Biochemist: The target is a LysR substrate-binding domain-containing protein from Lactococcus piscium, possibly a single domain of it, and the binder is an antibody Fv.

Target sequence: MSDMAETRKTIDAYYLASPLIDDVQCAYFFVNRDETCPFRQQTLAEFAKDKVVIELDSFENIITCIEAGQGIALLPGYLTETKKLQKWEETSRPITYYSYE

Starting binder: VH: QVQLVQSGAEVKKPGSSVKVSCKASGGTGIFTYFIWVRQAPGQGLEWMGRILLAPGFPNYAQKFQGRVTITADKSTTTAYMELSSLRSEDTAVYYCARVEYPSPNRLNVDWGQGTLVTVSS VL: DIQMTQSPSTLSASVGDRVTITCRASQSVSSALAWYQQKPGKAPKLLIYKASNLESGVPSRFSGSGSGTEFTLTISSLQPDDFATYYCQQYHDYPWTFGQGTKLEIK

Folding the sequences together gives this model.
């Protein structure tokens, strides 16, 4: 019972972009194709009606595209420490997810 | 160039509602917000809430949850703040501001002139 | 909600003085901290964003520092135009919150 219990976790996420991004690409938002992804759900709630939203099959592919300056994605803040990405806004989007411990 | 113009001063009775408008001129970026801040006489600044201009996604301070409604009209670049069930302690100058992130790690804030709302019997 | 506490609440100083105002957050706001100046009857004016970035048109005698929970605004040589009320504001978490203000008065 306890080893099957979901653990609620929260992480600070931010809209991240490469320093290489230009104005035309700042309107492209990348999300995971997985409809249960909470980063996707938050991004769609804020921007789906007015922005081009591009779906990719993995976070690794999203990070690669974003580092290349192709657009913006809501990602964990710790990625700014290891990737060539920066926060567009300083305001956090706290993202809740569940894991089994 | 951005100039924010708010609707004029209002005198209201307790229990009524007030709706303040805030019209921006000039362009808008992808991360453009309108925020509402109030200041009672002789008091500090109090954040009430914000709205993301498109698609009109609001967020409110807990103190005002249930009494405040913030809306926006993208076609006219106008934000609205409605406060219901007014009390005398709601007497304040109500400011709007446009908060914009034109590029990563840049913040622009442009303020309206303020709207005095007086709540008295 | 993140509580922002400023110190001091009132500060008396003379032209030419170096003054420091501090702001403490109840939990980390990273670098998402702004400083505003407000004069009576006027809207607030942004001075500093992201803890230390000087807004365009703001005199270089203003500076900001800090991260996490502790922040400072410094005016290196006080000028007559600087007598005003100063507010810090965190914009890391919704709801965004202001400090209670610091009134800077002429001595």
């Amino acid at each position: 019972m306890s080893d099957m219990a979901e653990t609620r976790k929260t992480i600070d996420a931010y809209y991240l972009a490469s320093p290489l991004i230009d104005d035309v690409q700042c309107a492209y938002f990348f999300v995971n194709r997985d409809e249960t992804c909470p980063f996707r759900q938050q991004t769609l709630a804020e921007f789906a009606k007015d922005k081009v939203v591009i779906e990719l099959d993995s976070f690794e592919n999203i990070i690669t595209c974003i580092e290349a300056g192709q657009g913006i994605a809501l990602l964990p803040g710790y990625l700014t420490e290891t990737k060539k990405l920066q926060k567009w806004e300083e305001t956090s989007r706290p993202i809740t997810y569940y894991s089994y411990e | 160039q951005v100039q924010l113009v708010q609707s004029g001063a209002e005198v209201k009775k307790p229990g009524s509602s007030v709706k303040v408008s805030c019209k921006a001129s000039g362009g808008t970026g992808i991360f453009t917000y309108f925020i509402w801040v109030r200041q009672a006489p002789g008091q500090g600044l109090e954040w009430m809430g914000r709205i993301l201009l498109a698609p009109g996604f609001p967020n409110y301070a807990q103190k005002f949850q249930g009494r405040v409604t913030i809306t926006a009209d993208k076609s006219t670049t106008t934000a609205y703040m409605e406060l219901s069930s007014l009390r005398s302690e709601d007497t304040a100058v109500y400011y709007c501001a446009r908060v914009e992130y034109p590029s990563p790690n840049r913040l622009n804030v442009d303020w309206g002139q303020g709207t005095l709302v007086t709540v008295s019997s | 909600d993140i509580q922002m506490t400023q110190s001091p609440s009132t500060l008396s100083a003379s032209v030419g003085d170096r003054v420091t105002i501090t702001c403490r957050a109840s939990q980390s706001v990273s670098s998402a901290l702004a400083w505003y100046q407000q004069k009576p009857g006027k809207a607030p004016k942004l001075l500093i964003y992201k803890a230390s970035n000087l807004e365009s048109g703001v005199p270089s005698r203003f500076s900001g520092s800090g991260s996490g929970t502790e922040f400072t605004l410094t005016i290196s040589s006080l000028q007559p135009d600087d007598f005003a009320t100063y507010y810090c504001q965190q914009y890391h978490d919704y709801p965004w919150t202001f400090g209670q203000g610091t009134k800077l008065e002429i001595k």

Where do they meet?

Structural biologist: The site includes an acidic loop around Trp88, Glu89 and Glu90, a helix bearing Glu46 and Phe47, and hydrophobic strand residues such as Tyr15, Phe29 and Ile72. All structures and binding outcomes here are computed, not measured. Binder residues carry HC or LC for heavy or light chain, and unprefixed residues are the target's. Numbering is sequential along each chain.

Biochemist: Each variant is compared with the parent sequence, the best design so far. What do HC P55S and LC S30D do to complex formation?

Structural biologist: They are predicted to favour it. In CDR-H2, HC Pro55 rests against Glu46 and Lys49; serine stays against Glu46 and hydrogen-bonds to its backbone. In CDR-L1, LC Asp30 turns a glancing contact with Lys87 into a salt bridge. Either polar contact could help, and both swaps carry forward.

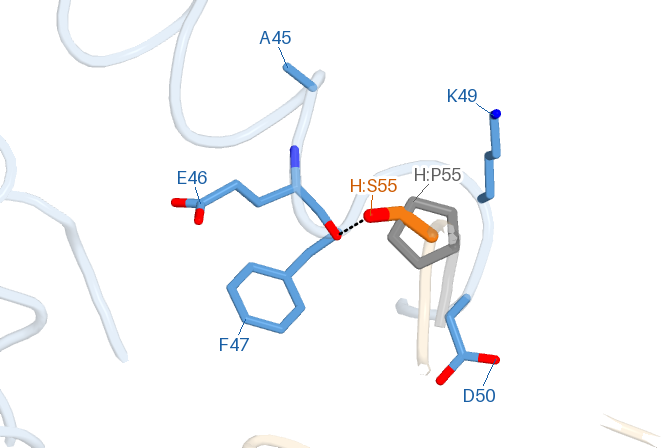
HC P55S beside Glu46 and Lys49, with the old side chain gray, the new one orange and target residues blue. Only one of the repeated predictions is pictured each time, with dashes for its possible hydrogen bonds; the text goes by what most predictions agree on, which may be fewer bonds.

Biochemist: Is the variant with HC F57V, LC H92K and LC W96F a gain, a loss or neutral?

Structural biologist: A predicted gain. In CDR-L3, LC Lys92 trades histidine's hydrogen bond to Tyr14 for a salt bridge with Asp12, retaining the backbone pairing with Ser92. LC Phe96 lies against Thr91 as tryptophan does, while HC Val57 largely withdraws from Ala45 and Glu46. HC Arg50 switches its salt bridge from Glu46 to Glu89, and LC Asp30 loses its own. Better charge pairing may explain the gain, but no swap is isolated. All three join the parent sequence.

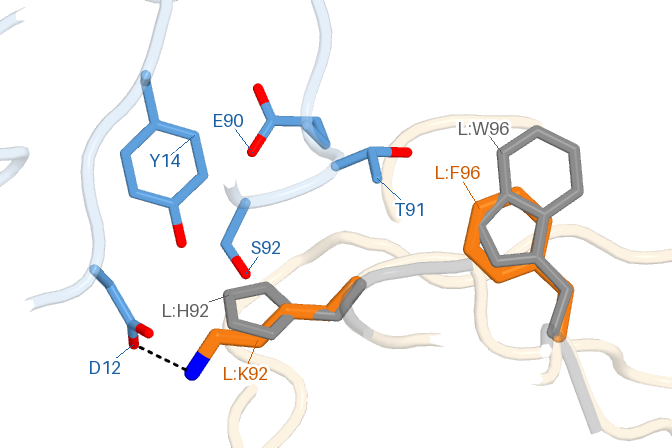
LC H92K and LC W96F with Asp12, Tyr14, Thr91 and Ser92.

Biochemist: How does predicted affinity change with HC F31K and HC S55Q?

Structural biologist: It falls steeply. HC Phe31, in CDR-H1, nestles among Tyr15, Phe29, Phe47, Ile72 and Trp88. Lysine keeps only Phe29 and Trp88 of these, bonds to the Cys26 backbone and brings its charge near Lys51. Neighbouring HC Ile30 loses Phe29 and Phe47. HC Gln55 bonds to the backbone of Phe47 instead of Glu46. The disrupted hydrophobic cluster seems the likelier cause.

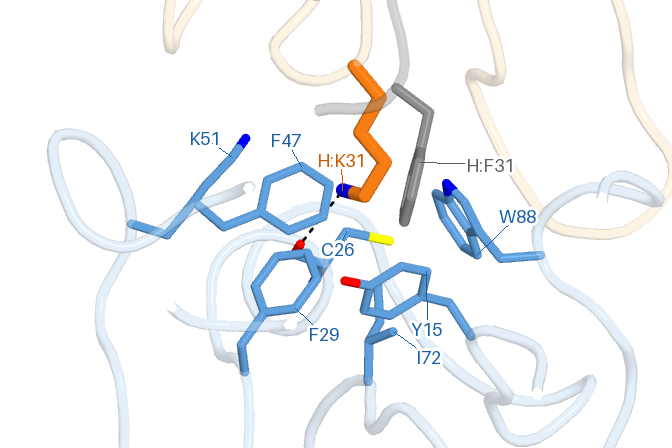
HC F31K among Tyr15, Phe29, Phe47, Lys51, Ile72 and Trp88.

Biochemist: Should HC S55A with LC A32G be avoided?

Structural biologist: Yes, predicted binding drops sharply. The variant has no reliable placement, so its contacts are unknown. The swaps remove a hydroxyl beside Glu46 and a methyl against Glu90, respectively, and either might matter.

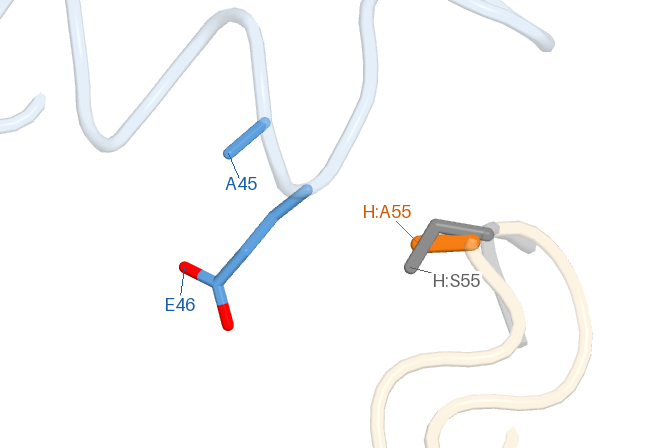
HC S55A near Ala45 and Glu46, overlaid on the parent's pose.

Biochemist: Do HC F31K and HC S103I reduce modelled binding?

Structural biologist: Yes, they are predicted to reduce it. HC Lys31 reaches only Cys26 and Trp88, and HC Ile30 again loses Phe29 and Phe47. In CDR-H3, HC Ile103 gives up serine's contact with Asp22. Both lysine variants suggest that the hydrophobic patch accommodates charge poorly, though each has a second swap.

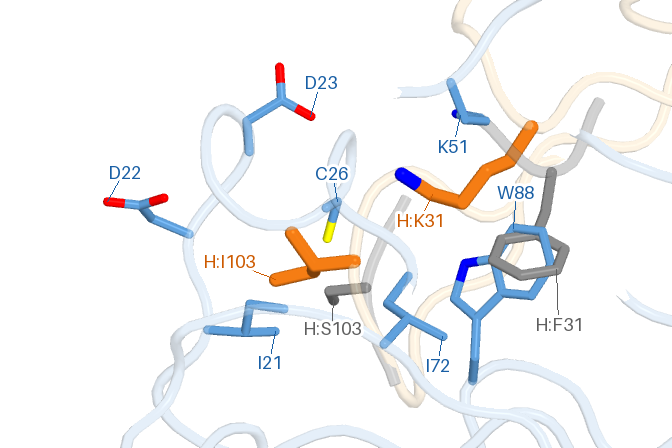
HC F31K and HC S103I with Asp22, Cys26 and Trp88.

Biochemist: Is the variant with HC I30L, HC Y33Q and HC P102F expected to bind less well than the parent sequence?

Structural biologist: Yes, it is predicted to bind less well. HC Tyr33, in CDR-H1, lies against Glu89 and hydrogen-bonds to both it and Arg93; glutamine keeps only the Glu89 bond. HC Leu30 exchanges Phe47 for Val24, and HC Phe102, like proline, merely grazes the target. The HC Arg50 bridge returns to Glu46, and HC Tyr101 loses its bond to Trp88. A looser hold on the acidic loop is a plausible reason.

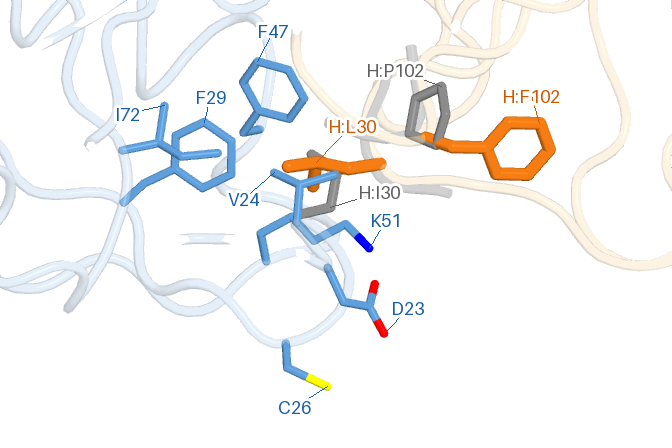
HC I30L and HC P102F with Val24, Phe29, Phe47 and Lys51.

Biochemist: Predict the effect of HC F31E, HC L52F and LC D93P on complex formation.

Structural biologist: It is predicted to be strongly disfavoured. HC Glu31 leaves the hydrophobic cluster for a salt bridge with Lys51, and HC Ile30 shifts from its three partners to Asp50. HC Phe52 retains leucine's contacts with Glu46 and Phe47, while LC Pro93 loses a hydrogen bond to Ser92. LC Asp30 regains Lys87, but the added salt bridges apparently cannot make up for the losses.

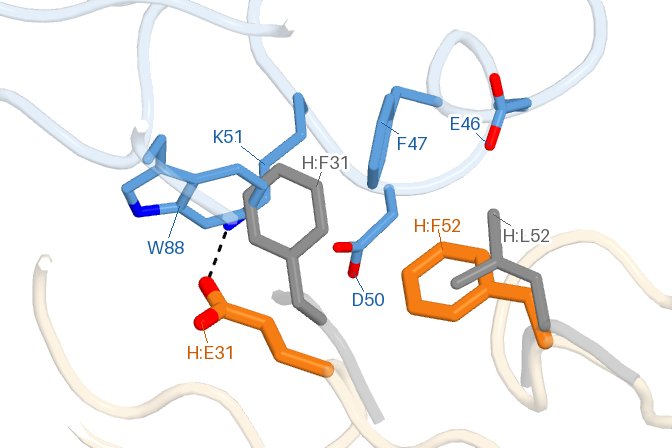
HC F31E and HC L52F near Phe47, Lys51 and Trp88, with the parent overlaid on the new pose.

Biochemist: How would you label HC A54I with LC D93S and LC F96Y: gain, loss or neutral?

Structural biologist: A large predicted loss. In the parent sequence, HC Ala54 touches Phe47 and Asp50, LC Asp93 bonds to Ser92, and LC Phe96 meets Thr91. The variant's modelled arrangement is too uncertain to show which is disturbed.

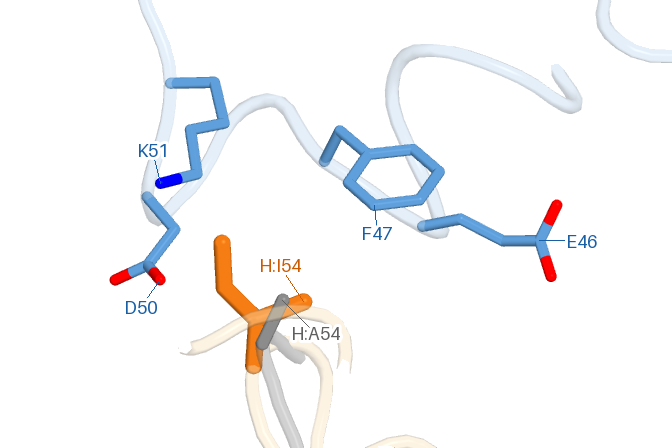
HC A54I near Phe47 and Asp50, overlaid on the parent's pose.

Biochemist: Describe the change in predicted affinity from HC G29A, HC Y33R and HC P104A.

Structural biologist: Predicted affinity falls a long way, and no dependable pose emerges. HC Gly29 has no lasting target contact, whereas HC Pro104 leans on Gln86 and Trp88. Replacing HC Tyr33 with arginine could pair it with Glu89, but might also crowd positive charge near Arg93 and HC Arg50. That remains conjecture.

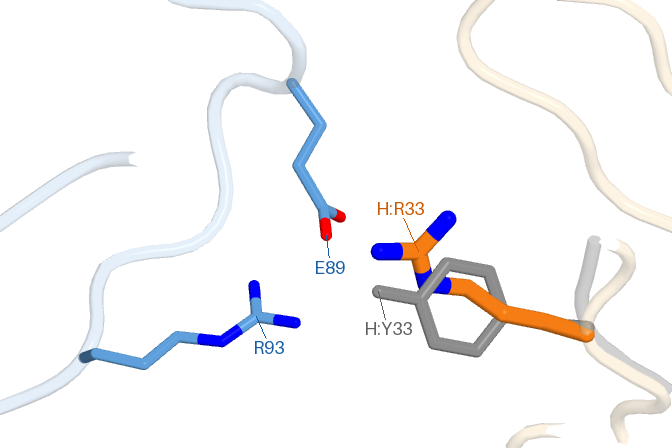
HC Y33R beside Glu89 and Arg93, overlaid on the parent's pose.

Biochemist: Is HC A54M with LC Y91V a pair to avoid?

Structural biologist: Yes, modelled binding drops. HC Met54 keeps Asp50 but exchanges Phe47 for Lys51. LC Val91 preserves both the Glu90 contact and the backbone bond to Thr91. The contacts explain little here, although valine may cover the loop less fully than tyrosine.

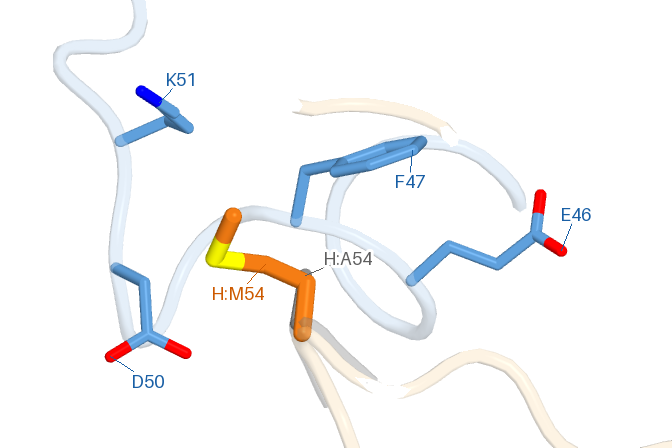
HC A54M with Phe47, Asp50 and Lys51.

Biochemist: In CDR-H3, do HC Y101K, HC P102F and HC N105Q reduce computed binding?

Structural biologist: Yes, in the prediction they do. HC Lys101 still hydrogen-bonds with Trp88 and now rests on it, but lacks tyrosine's packing against Glu89. HC Phe102 only brushes the surface, and HC Gln105 keeps the bond to Gln86. The cost may lie in losing the tyrosine ring or proline's rigidity.

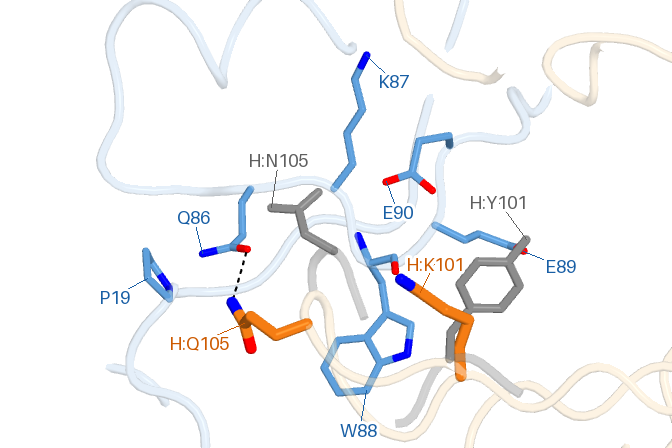
HC Y101K and HC N105Q with Gln86, Trp88 and Glu89.

Biochemist: Would you expect the variant with HC Y33L, LC A32S and LC F96N to bind less well than the parent sequence?

Structural biologist: Yes, predicted binding is much weaker, with no trustworthy pose to inspect. Leucine cannot make tyrosine's side-chain hydrogen bonds to Glu89 and Arg93, and the LC swaps put polar groups where nonpolar ones meet Glu90 and Thr91. All three face the same loop, so blame cannot be apportioned.

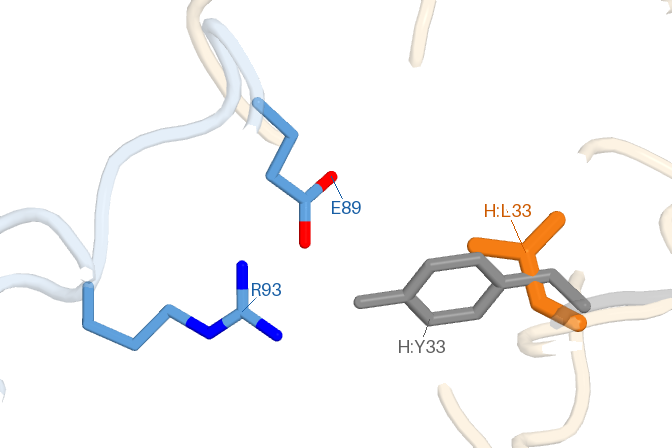
HC Y33L beside Glu89 and Arg93, overlaid on the parent's pose.

Biochemist: What is the prediction for complex formation with HC Y33W, HC A54S and LC K92Y?

Structural biologist: It is predicted to be heavily disfavoured, and the geometry is unresolved. Tryptophan is aromatic but bulkier than tyrosine and lacks its hydroxyl. LC Tyr92 cannot form the Asp12 salt bridge, and HC Ser54 adds polarity near Phe47. Any of these could contribute.

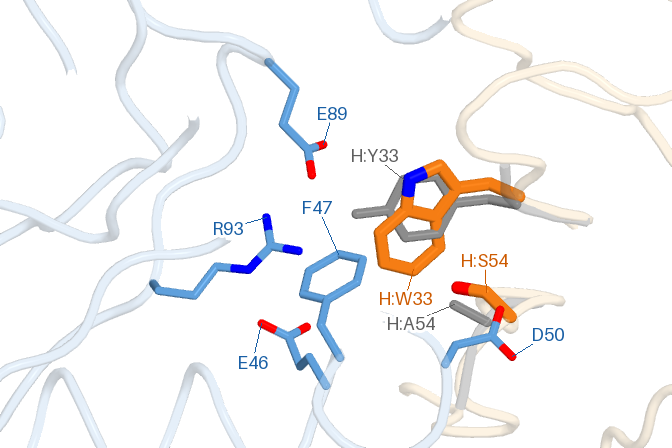
HC Y33W and HC A54S with Phe47, Asp50, Glu89 and Arg93, overlaid on the parent's pose.

Biochemist: Gain, loss or neutral for HC A54I, HC P58A and LC D93S?

Structural biologist: Predicted to be about neutral, so the parent sequence stays. HC Ile54 keeps Phe47 and Asp50 and adds Lys51, though HC Ile30 loses Phe47. HC position 58 makes no stable contact either way. LC Ser93 sheds both the Ser92 bond and a like charge near Asp12, which may cancel out. Since HC A54I and LC D93S are tolerated here, LC F96Y becomes the main suspect in their earlier combination.

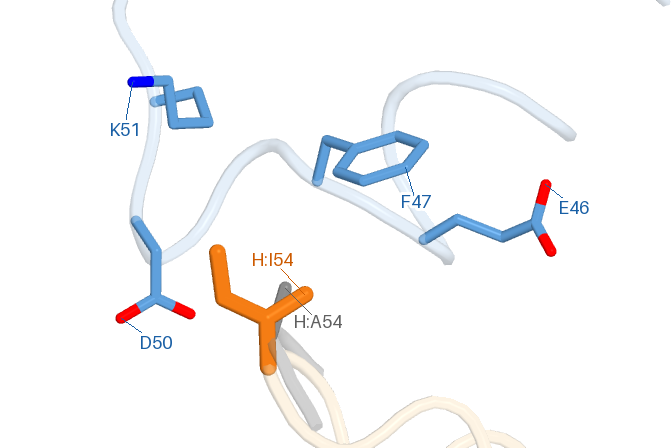
HC A54I with Phe47, Asp50 and Lys51.

Biochemist: What happens to predicted affinity with LC Y91R and LC Y94S?

Structural biologist: It falls greatly, and the binder cannot be placed with confidence. In the parent sequence, LC Tyr91 lies against Glu90, while LC Tyr94 just skims Thr91. Arginine might seem suited to a glutamate, but these rings may provide packing or support the shape of CDR-L3.

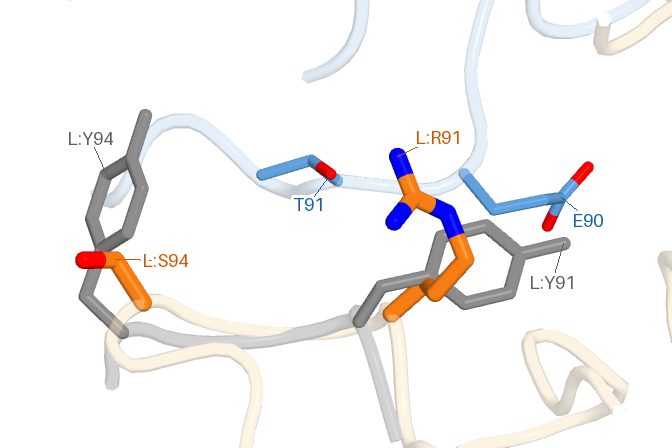
LC Y91R and LC Y94S near Glu90 and Thr91, overlaid on the parent's pose.

Biochemist: Which design is best overall?

Structural biologist: The second variant, carrying HC P55S, HC F57V, LC S30D, LC H92K and LC W96F. It is predicted to bind far better than the starting design, with a confidently modelled interface.

Final binder: VH: QVQLVQSGAEVKKPGSSVKVSCKASGGTGIFTYFIWVRQAPGQGLEWMGRILLASGVPNYAQKFQGRVTITADKSTTTAYMELSSLRSEDTAVYYCARVEYPSPNRLNVDWGQGTLVTVSS VL: DIQMTQSPSTLSASVGDRVTITCRASQSVDSALAWYQQKPGKAPKLLIYKASNLESGVPSRFSGSGSGTEFTLTISSLQPDDFATYYCQQYKDYPFTFGQGTKLEIK

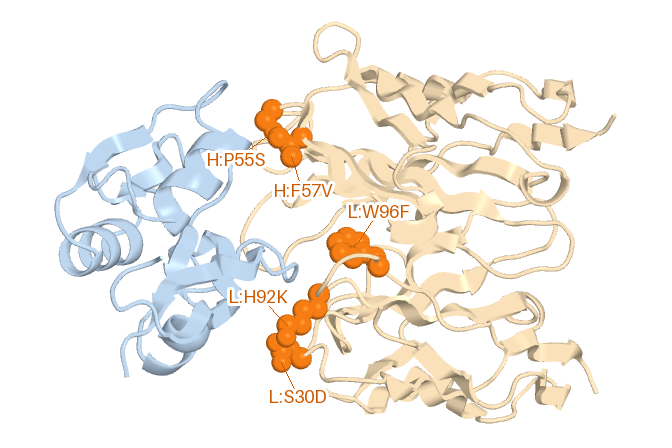
The final complex, with the target pale blue, the binder pale orange and side chains that differ from the start as orange spheres.

Biochemist: What does this target want from a binder?

Structural biologist: The predictions favour hydrophobic side chains on the patch around Phe29 and Phe47, supplied by HC Phe31 and HC Ile30, with HC Leu52 alongside. Along the acidic loop, they favour tyrosines: HC Tyr33 bonding to Glu89 and Arg93, HC Tyr101 against Glu89, and LC Tyr91 against Glu90. Elsewhere they favour a small hydrogen-bonding residue, HC Ser55, at Glu46, a positive one, LC Lys92, at Asp12, and a nonpolar ring, LC Phe96, at Thr91. HC position 54 appears to accept alanine or isoleucine.

Every variant combines swaps, so these preferences are inferences. With that caution, the predictions argue against charge at HC position 31, tyrosine or asparagine at LC position 96, and replacing the three tyrosines that hold the acidic loop.